# A nanobody against a Lreu_0056 family protein, mutation by mutation

An aspartate sits in a loop at the middle of this site, with a helix bearing a tryptophan and a tyrosine on one side and a proline-bearing loop on the other. The target was a Lreu_0056 family protein from Limosilactobacillus reuteri, and the binder was a 124-residue nanobody. All structures and binding effects here were computed from modelled interfaces, not measured.

Target sequence: MTAQQSSSSNKAQEQSSSTSTASESNLSPQQLGTLVALYQDPDWFKEYLKDGIMYYGTEDGSGKEIAGYNYVTANGDPTSYIYFKQNGDDVTIKQVIPEGDESVAEASLHTKHITVSRLLSDYYVNQSQKDEVNGYADQLKPESQYQSDMENKN

Starting nanobody: QVQLVESGGGLVQPGGSLRLSCAASGFTIKYYVMAWFRQAPGKEREGVSWLFGASGYTTYVDSVKDRFTISRHNANNTVYLQMNMLKPEDTAIYYCAAGGFGSSGLLDSDFDYWGQGTQVTVSS

Numbering is sequential along each chain rather than by an antibody scheme, and every mutation is in the nanobody. Each variant was made from, and compared with, the reference, meaning the best design up to that point.

In the starting model, CDR2 lay against that aspartate, the target's Asp77. CDR1 met the target's Glu47, Tyr48 and Asp51, CDR3 reached its Tyr146, and framework Lys65 formed a salt bridge with its Asp101.

## p.Gly26Thr/p.Phe101Thr

Gly26 in CDR1 had no consistent contact, while Phe101 in CDR3 lay against the target's Tyr55, Thr73, Asn75, Gly76, Glu143 and Tyr146. The binder with both threonines was predicted to underperform the reference. Thr26 stayed clear of the target, and Thr101 only grazed its Asn75, Gly76 and Tyr146. Losing the broad ring was the likelier cause, though the mutations were not separated.

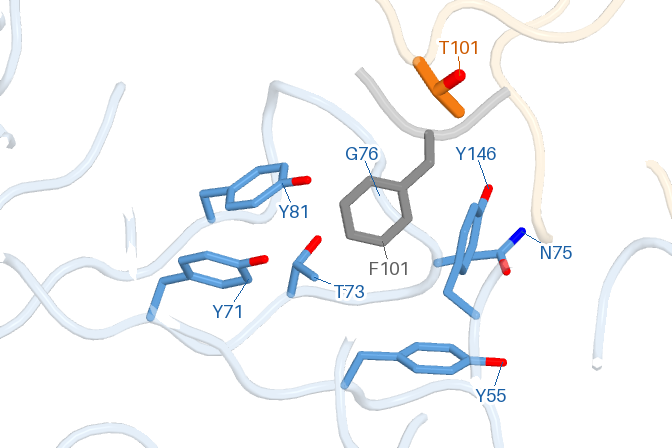
The p.Phe101Thr site, with the old side chain in gray, the new one in orange and target residues, including Tyr55, Asn75 and Tyr146, in blue. Here and below, any dashes link polar atoms that lie close in one sampled model; the text counts only contacts that most of the models share.

## p.Phe101Gly

Here the ring that met the target's Asn75, Gly76 and Tyr146 was removed with no other change. This yielded a looser binder in the prediction. Gly101 merely brushed those residues, and a new backbone hydrogen bond from the binder's Gly100 to the target's Asp77 did not compensate. The surface buried by phenylalanine evidently mattered.

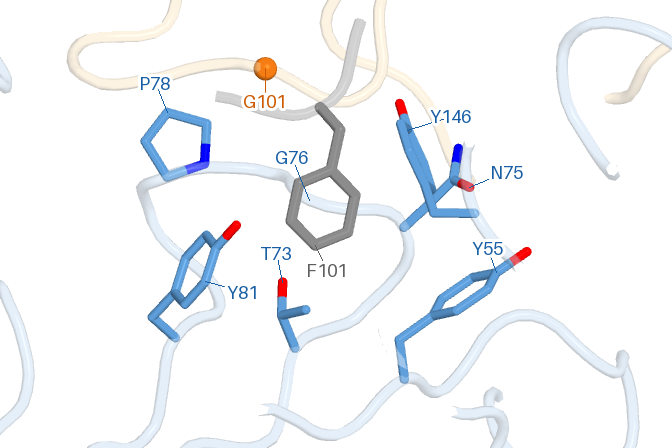
The p.Phe101Gly site with target Tyr55, Asn75, Gly76 and Tyr146.

## p.Gly26Asp/p.Ser104Ala

Gly26 had no regular partner, and Ser104 in CDR3 only skimmed the target's Pro78. The binder bearing this pair was predicted to engage the target far less tightly than the reference did. Asp26 lightly touched the target's Lys153, Ala104 still skimmed Pro78, and the binder's Tyr31 lost contact with the target's Tyr48. These modest changes did not readily explain so large a drop.

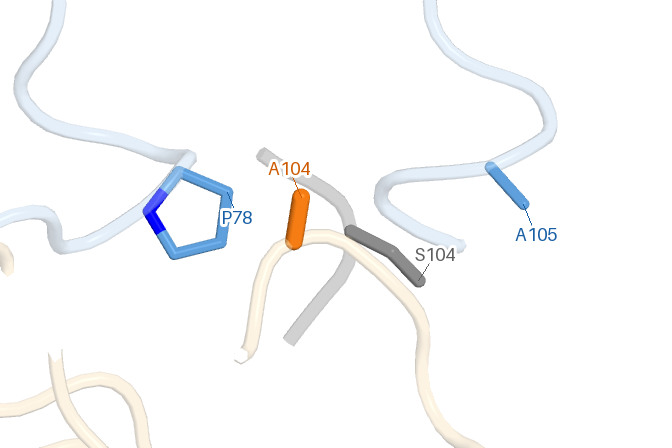
The p.Ser104Ala site with target Pro78 and Ala105.

## p.Phe52Gly

Phe52 in CDR2 rested against the target's Asp77, Pro78, Thr79 and Val104. With glycine there, the binder fell far short of the reference in predicted binding. Only a faint contact with Asp77 remained. The ring had probably supplied a nonpolar bridge between the target's central loop and Val104.

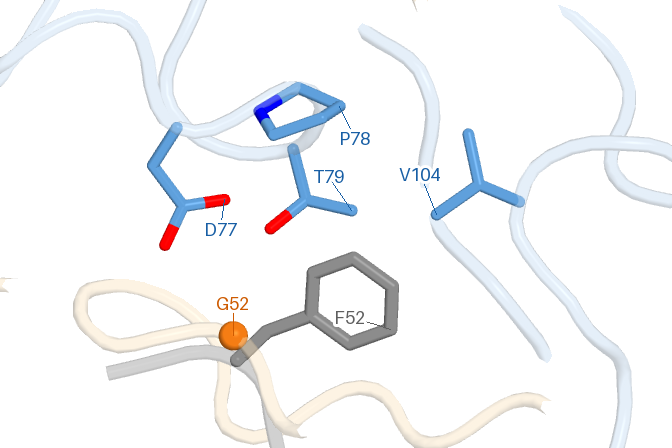
The p.Phe52Gly site with target Asp77, Pro78, Thr79 and Val104.

## p.Ala54Lys/p.Phe101Leu

Ala54 in CDR2 touched the target's Asp77 and made backbone hydrogen bonds to it and to Trp44, while Phe101 covered the patch around the target's Tyr146. Together these mutations yielded a much looser predicted binder. The complex could not be modelled reliably, so neither a contact nor an individual mutation could be blamed.

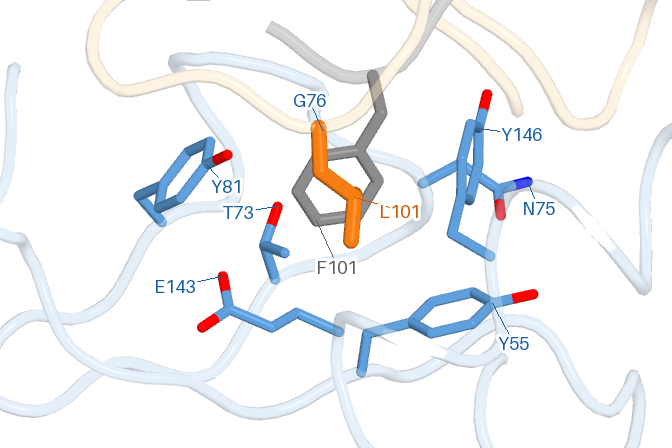
The p.Phe101Leu site with target Tyr55, Asn75, Gly76 and Tyr146.

## p.Ala54Ile

This variant changed only Ala54, whose backbone bonded to the target's Trp44 and Asp77. The binder bearing isoleucine was predicted to engage the target more tightly, and it became the reference. Ile54 nestled among the target's Trp44, Tyr48, Ala74, Asp77 and Ser80, keeping the backbone bond to Asp77 but not that to Trp44. The branched side chain appeared to fill a partly aromatic hollow that alanine had left vacant.

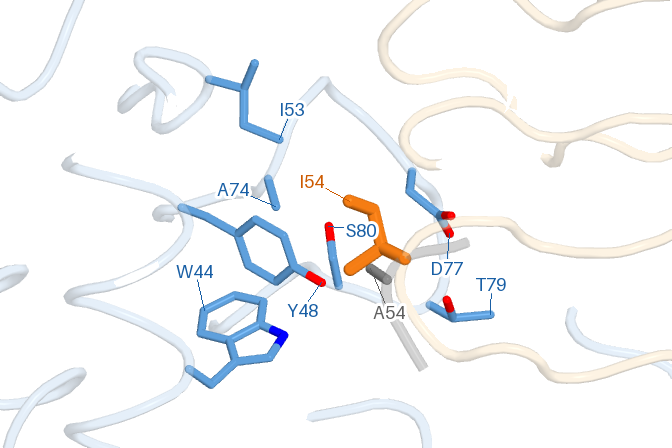
The p.Ala54Ile site with target Trp44, Tyr48, Ala74, Asp77 and Ser80.

## p.Phe101Glu/p.Leu106Ile

Phe101 lay across the patch that included the target's Glu143 and Tyr146, and Leu106 in CDR3 touched the target's Ala105. The binder with this pair was predicted to underperform the reference by a wide margin. No dependable binding geometry emerged. A carboxylate replacing a ring near Glu143 could be unfavorable, but that remained conjecture, and the isoleucine may have contributed.

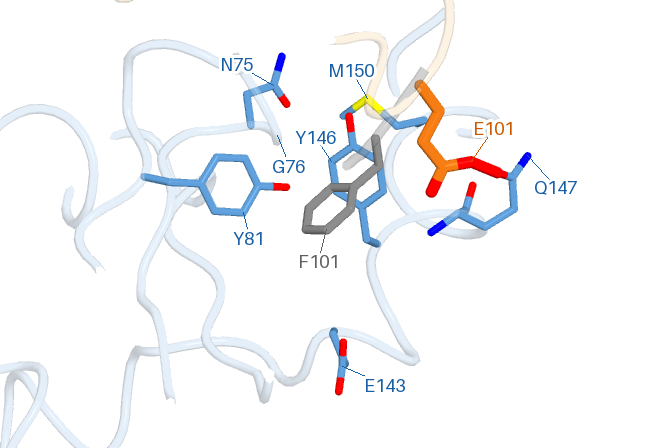
The p.Phe101Glu site with target Asn75, Glu143 and Tyr146.

## p.Ile54Thr/p.Ser55Ile

Ile54 occupied the hollow by the target's Trp44 and Tyr48, and neighboring Ser55 hydrogen-bonded to the target's Thr79. The pair yielded a tighter predicted binder and was carried forward as the new reference.

Thr54 kept contact with the target's Tyr48, Ala74 and Asp77, added a side-chain hydrogen bond to Asp77, and made backbone bonds to both Trp44 and Asp77. Ile55 gave up serine's hydrogen bond but lay against Trp44, Thr79 and Ser80. The binder's Tyr32 and Tyr113 lost contact with the target's Met150. The two new residues seemed to divide the work, threonine satisfying the aspartate and isoleucine covering the tryptophan, although neither was tested alone.

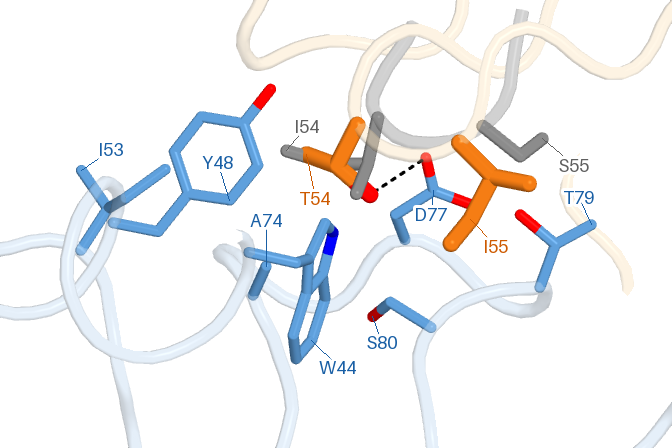
The p.Ile54Thr/p.Ser55Ile sites with target Trp44, Tyr48, Asp77, Thr79 and Ser80.

## p.Tyr32Gln/p.Ser103Ala

Tyr32 in CDR1 lightly touched the target's Asn75 and Lys153, and the binder's Ser103 grazed the target's Pro78. The binder bearing both mutations engaged the target much less tightly in the prediction. Gln32 hydrogen-bonded to the target's Asn75 and Tyr146, and Ala103 still grazed Pro78. However, the binder's Lys30 lost its salt bridge to the target's Glu47, and Thr54 traded its backbone bond to the target's Trp44 for one to Tyr48. The new bonds may have come at the price of a poorer fit along that helix.

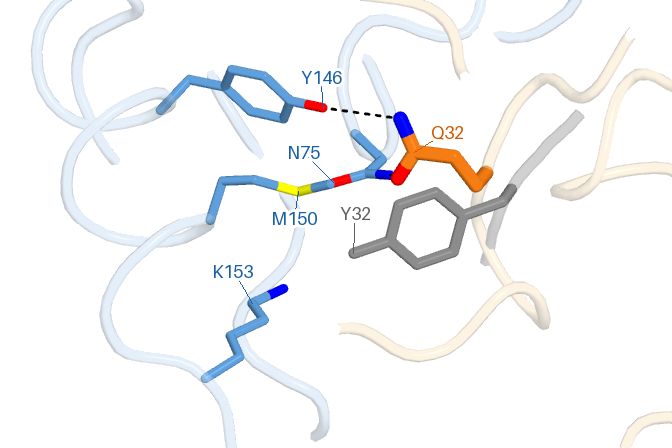
The p.Tyr32Gln site with target Asn75, Tyr146, Met150 and Lys153.

## p.Tyr31Lys

Tyr31 in CDR1 lay against the target's Tyr48, Asp51, Ile53 and Asn75, hydrogen-bonding to Asp51 and, through its backbone, to Asn75. The lysine variant was predicted to bind far more weakly than the reference. Lys31 kept the backbone bond and still touched Asp51 and Ile53, but lost Tyr48 and the bond to Asp51. A positive charge near the aspartate apparently could not replace a ring with a well-placed hydroxyl.

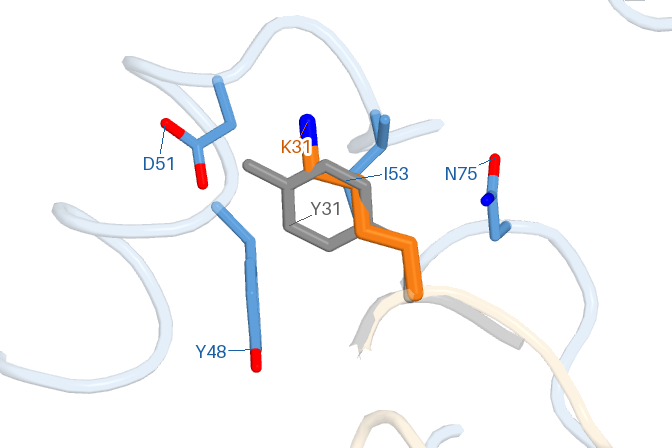
The p.Tyr31Lys site with target Tyr48, Asp51, Ile53 and Asn75.

## p.Tyr57Ser

Tyr57 in CDR2 leaned on the target's Pro98 and Val104 and hydrogen-bonded to the backbone of its Gly100 and Glu102. Serine here yielded a much looser modelled binder. Ser57 lost all of these and only brushed the target's Thr79, while the binder's Thr54 lost its bond to the target's Trp44. Serine retained a hydroxyl but presumably lacked the reach to deliver it to the loop.

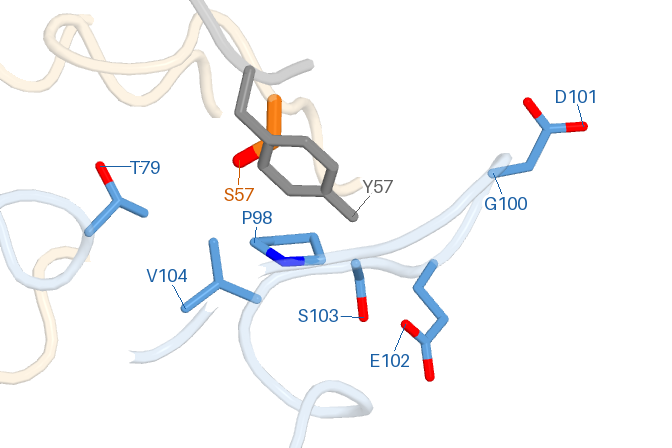
The p.Tyr57Ser site with target Pro98, Gly100, Glu102 and Val104.

## p.Gly53Ser/p.Thr54Tyr

Gly53 in CDR2 made a backbone bond to the target's Asp77, and Thr54 bonded to the same residue while touching Tyr48 and Ala74. The binder bearing this pair was predicted to engage the target far less tightly. Ser53 added a hydrogen bond to Asp77. Tyr54 left Tyr48 and Ala74, bonded to the target's Asp41 and lay against its Trp44, Thr79 and Ser80, while the binder's Ile55 lost Trp44 and Thr79. The ring was probably too large for the hollow and displaced its neighbor, though a cost from serine could not be excluded.

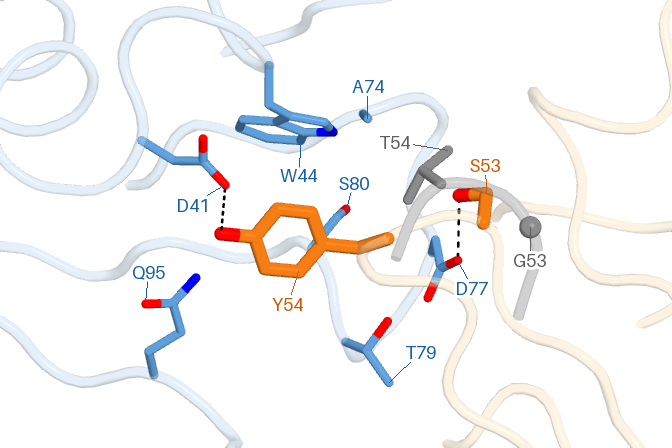
The p.Gly53Ser/p.Thr54Tyr sites with target Asp41, Trp44, Asp77 and Thr79.

## p.Thr54Ala/p.Tyr57His

Thr54 hydrogen-bonded to the target's Asp77 and Trp44, and Tyr57 spanned its Pro98 and Val104. With both replaced, the binder was predicted to underperform the reference heavily. Ala54 had no hydroxyl for Asp77, and the binder's Ile55 slipped off the target's Trp44 and Ser80. His57 kept the target's Pro98 and the bond to Glu102, but lost Val104 and Gly100. Both smaller side chains plausibly contributed.

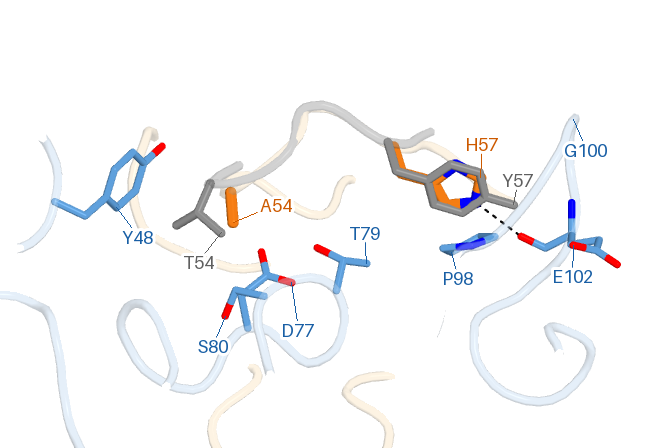
The p.Thr54Ala/p.Tyr57His sites with target Tyr48, Asp77, Pro98 and Glu102.

## p.Thr59Arg/p.Gly100Glu

Thr59 in CDR2 skimmed the target's Asp101, Glu102 and Ser103, and Gly100 in CDR3 skimmed its Gly76. These mutations yielded a far looser predicted binder. The model gave no trustworthy placement, leaving the cause unresolved. Arginine might have suited the acidic loop, but any benefit was invisible in this pairing.

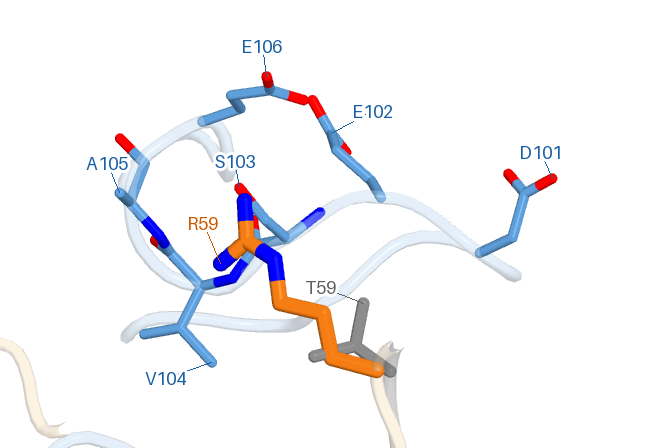
The p.Thr59Arg site, with the variant laid onto the earlier design's pose, beside target Asp101, Glu102 and Ser103.

## p.Ser104Asp

The binder's Ser104 made only glancing contact with the target's Pro78. Bearing aspartate there, the binder was predicted to engage the target less tightly than the reference did. The glancing contact persisted, and the binder's Tyr32 regained the target's Met150, so the contacts did not explain the loss. Added negative charge near an acidic site was one possibility.

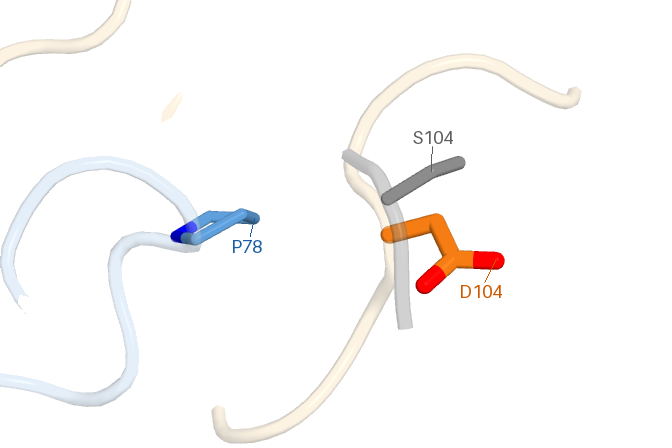
The p.Ser104Asp site with target Pro78.

## p.Thr54Arg/p.Tyr57Thr

Thr54 sat between the target's Tyr48, Ala74 and Asp77, and Tyr57 reached the loop beyond its Pro98. The binder with this pair trailed the reference badly in predicted binding. Arg54 formed a salt bridge with the target's Asp41 and touched Trp44, but abandoned Asp77, and the binder's Ile55 lost the target's Trp44 and Thr79. Thr57 retained only Pro98. The new salt bridge apparently could not offset losses at both positions.

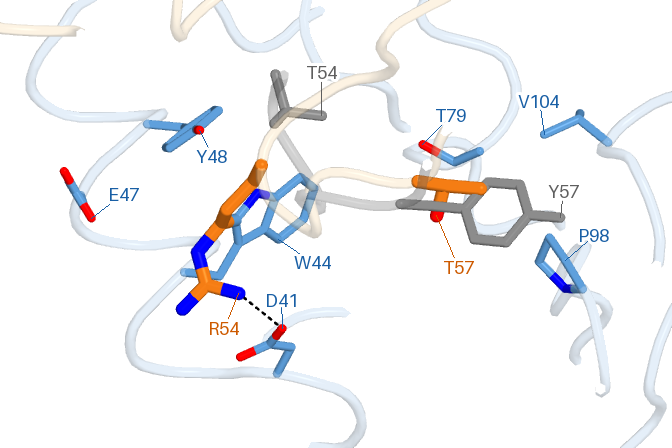
The p.Thr54Arg/p.Tyr57Thr sites with target Asp41, Trp44, Pro98 and Val104.

## p.Tyr31Thr

Tyr31 contacted the target's Tyr48, Ile53 and Asn75 and hydrogen-bonded to its Asp51. Threonine here yielded a much looser binder in the prediction. Thr31 kept only Ile53 and the backbone bond to Asn75. As with lysine, the loss of Tyr48 and the Asp51 bond was the likely cause, and renewed contacts with the target's Met150 did not rescue it.

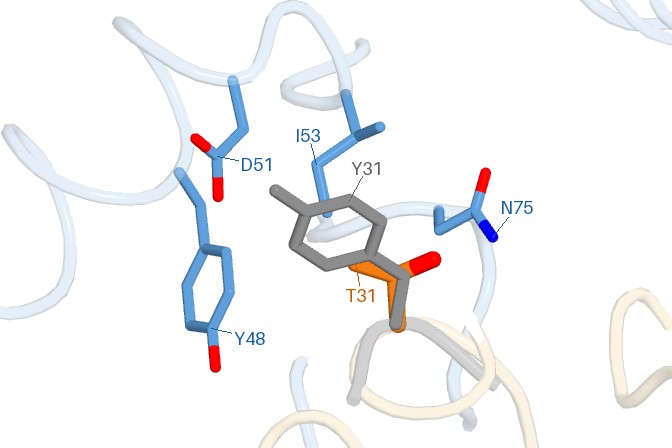
The p.Tyr31Thr site with target Tyr48, Asp51, Ile53 and Asn75.

## p.Tyr31Lys/p.Val33Pro

Tyr31 held the target's Tyr48 and Asp51, while Val33 in CDR1 touched its Pro78. The binder bearing both mutations was predicted to engage the target far less tightly. The nanobody shifted on the surface, with Lys31 keeping only its backbone bond to the target's Asn75 and Pro33 grazing Asn75 and Tyr146. The binder's Lys30 lost its salt bridge, and Phe52 lost the target's Thr79. Lysine alone had already been very costly, so proline's share was uncertain, though it may have reshaped the loop.

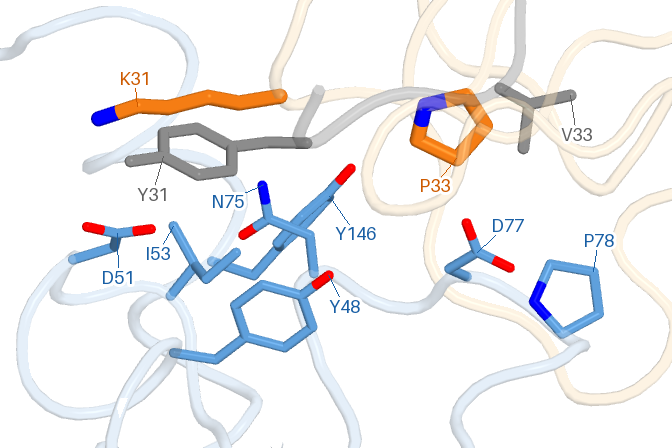
The p.Tyr31Lys/p.Val33Pro sites with target Tyr48, Asp51, Asn75 and Pro78.

## The best design

The best design carried p.Ala54Thr/p.Ser55Ile relative to the start, reached by way of isoleucine at position 54. It was predicted to outbind the starting nanobody, and its interface was modelled with confidence.

Final nanobody: QVQLVESGGGLVQPGGSLRLSCAASGFTIKYYVMAWFRQAPGKEREGVSWLFGTIGYTTYVDSVKDRFTISRHNANNTVYLQMNMLKPEDTAIYYCAAGGFGSSGLLDSDFDYWGQGTQVTVSS

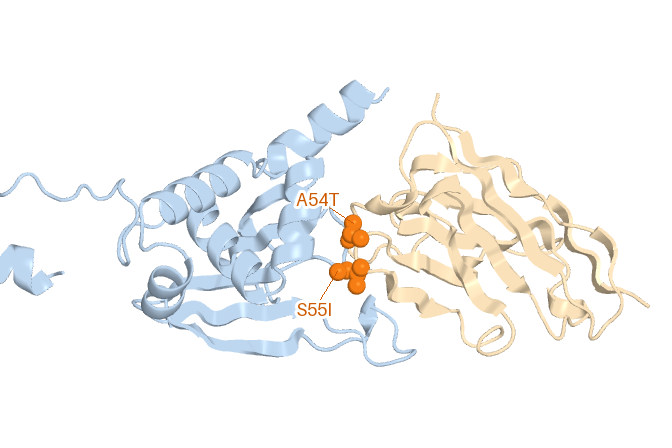
The whole final complex, with the target in pale blue, the binder in pale orange and the side chains that differ from the start as orange spheres.

## What this target wants from a binder

The predictions favored a CDR2 fitted closely around the target's Asp77, with backbone bonds from binder positions 53 and 54. Position 54 did best with a compact, branched side chain: isoleucine improved on alanine, and threonine did better still when paired with Ile55 against the target's Trp44. Variants with lysine, arginine or tyrosine at 54 all fared poorly, though each carried a second mutation.

Around this core, the predictions favored keeping the binder's aromatic residues. Phe52 and Phe101 supplied broad nonpolar faces against the target's Pro78 and Tyr146 patches. Tyr31 and Tyr57 each offered a ring and a far-reaching hydroxyl, the first for the target's Tyr48 and Asp51, the second for its loop beyond Pro98. The binder's Lys30 and Lys65 paired with the target's Glu47 and Asp101, but were never mutated.

The predictions argued against shrinking those aromatics, crowding position 54, or placing aspartate at binder position 104. New hydrogen bonds, a new salt bridge and extra contact with the target's Met150 did not pay when the fit around its Trp44, Tyr48 and Asp77 was disturbed.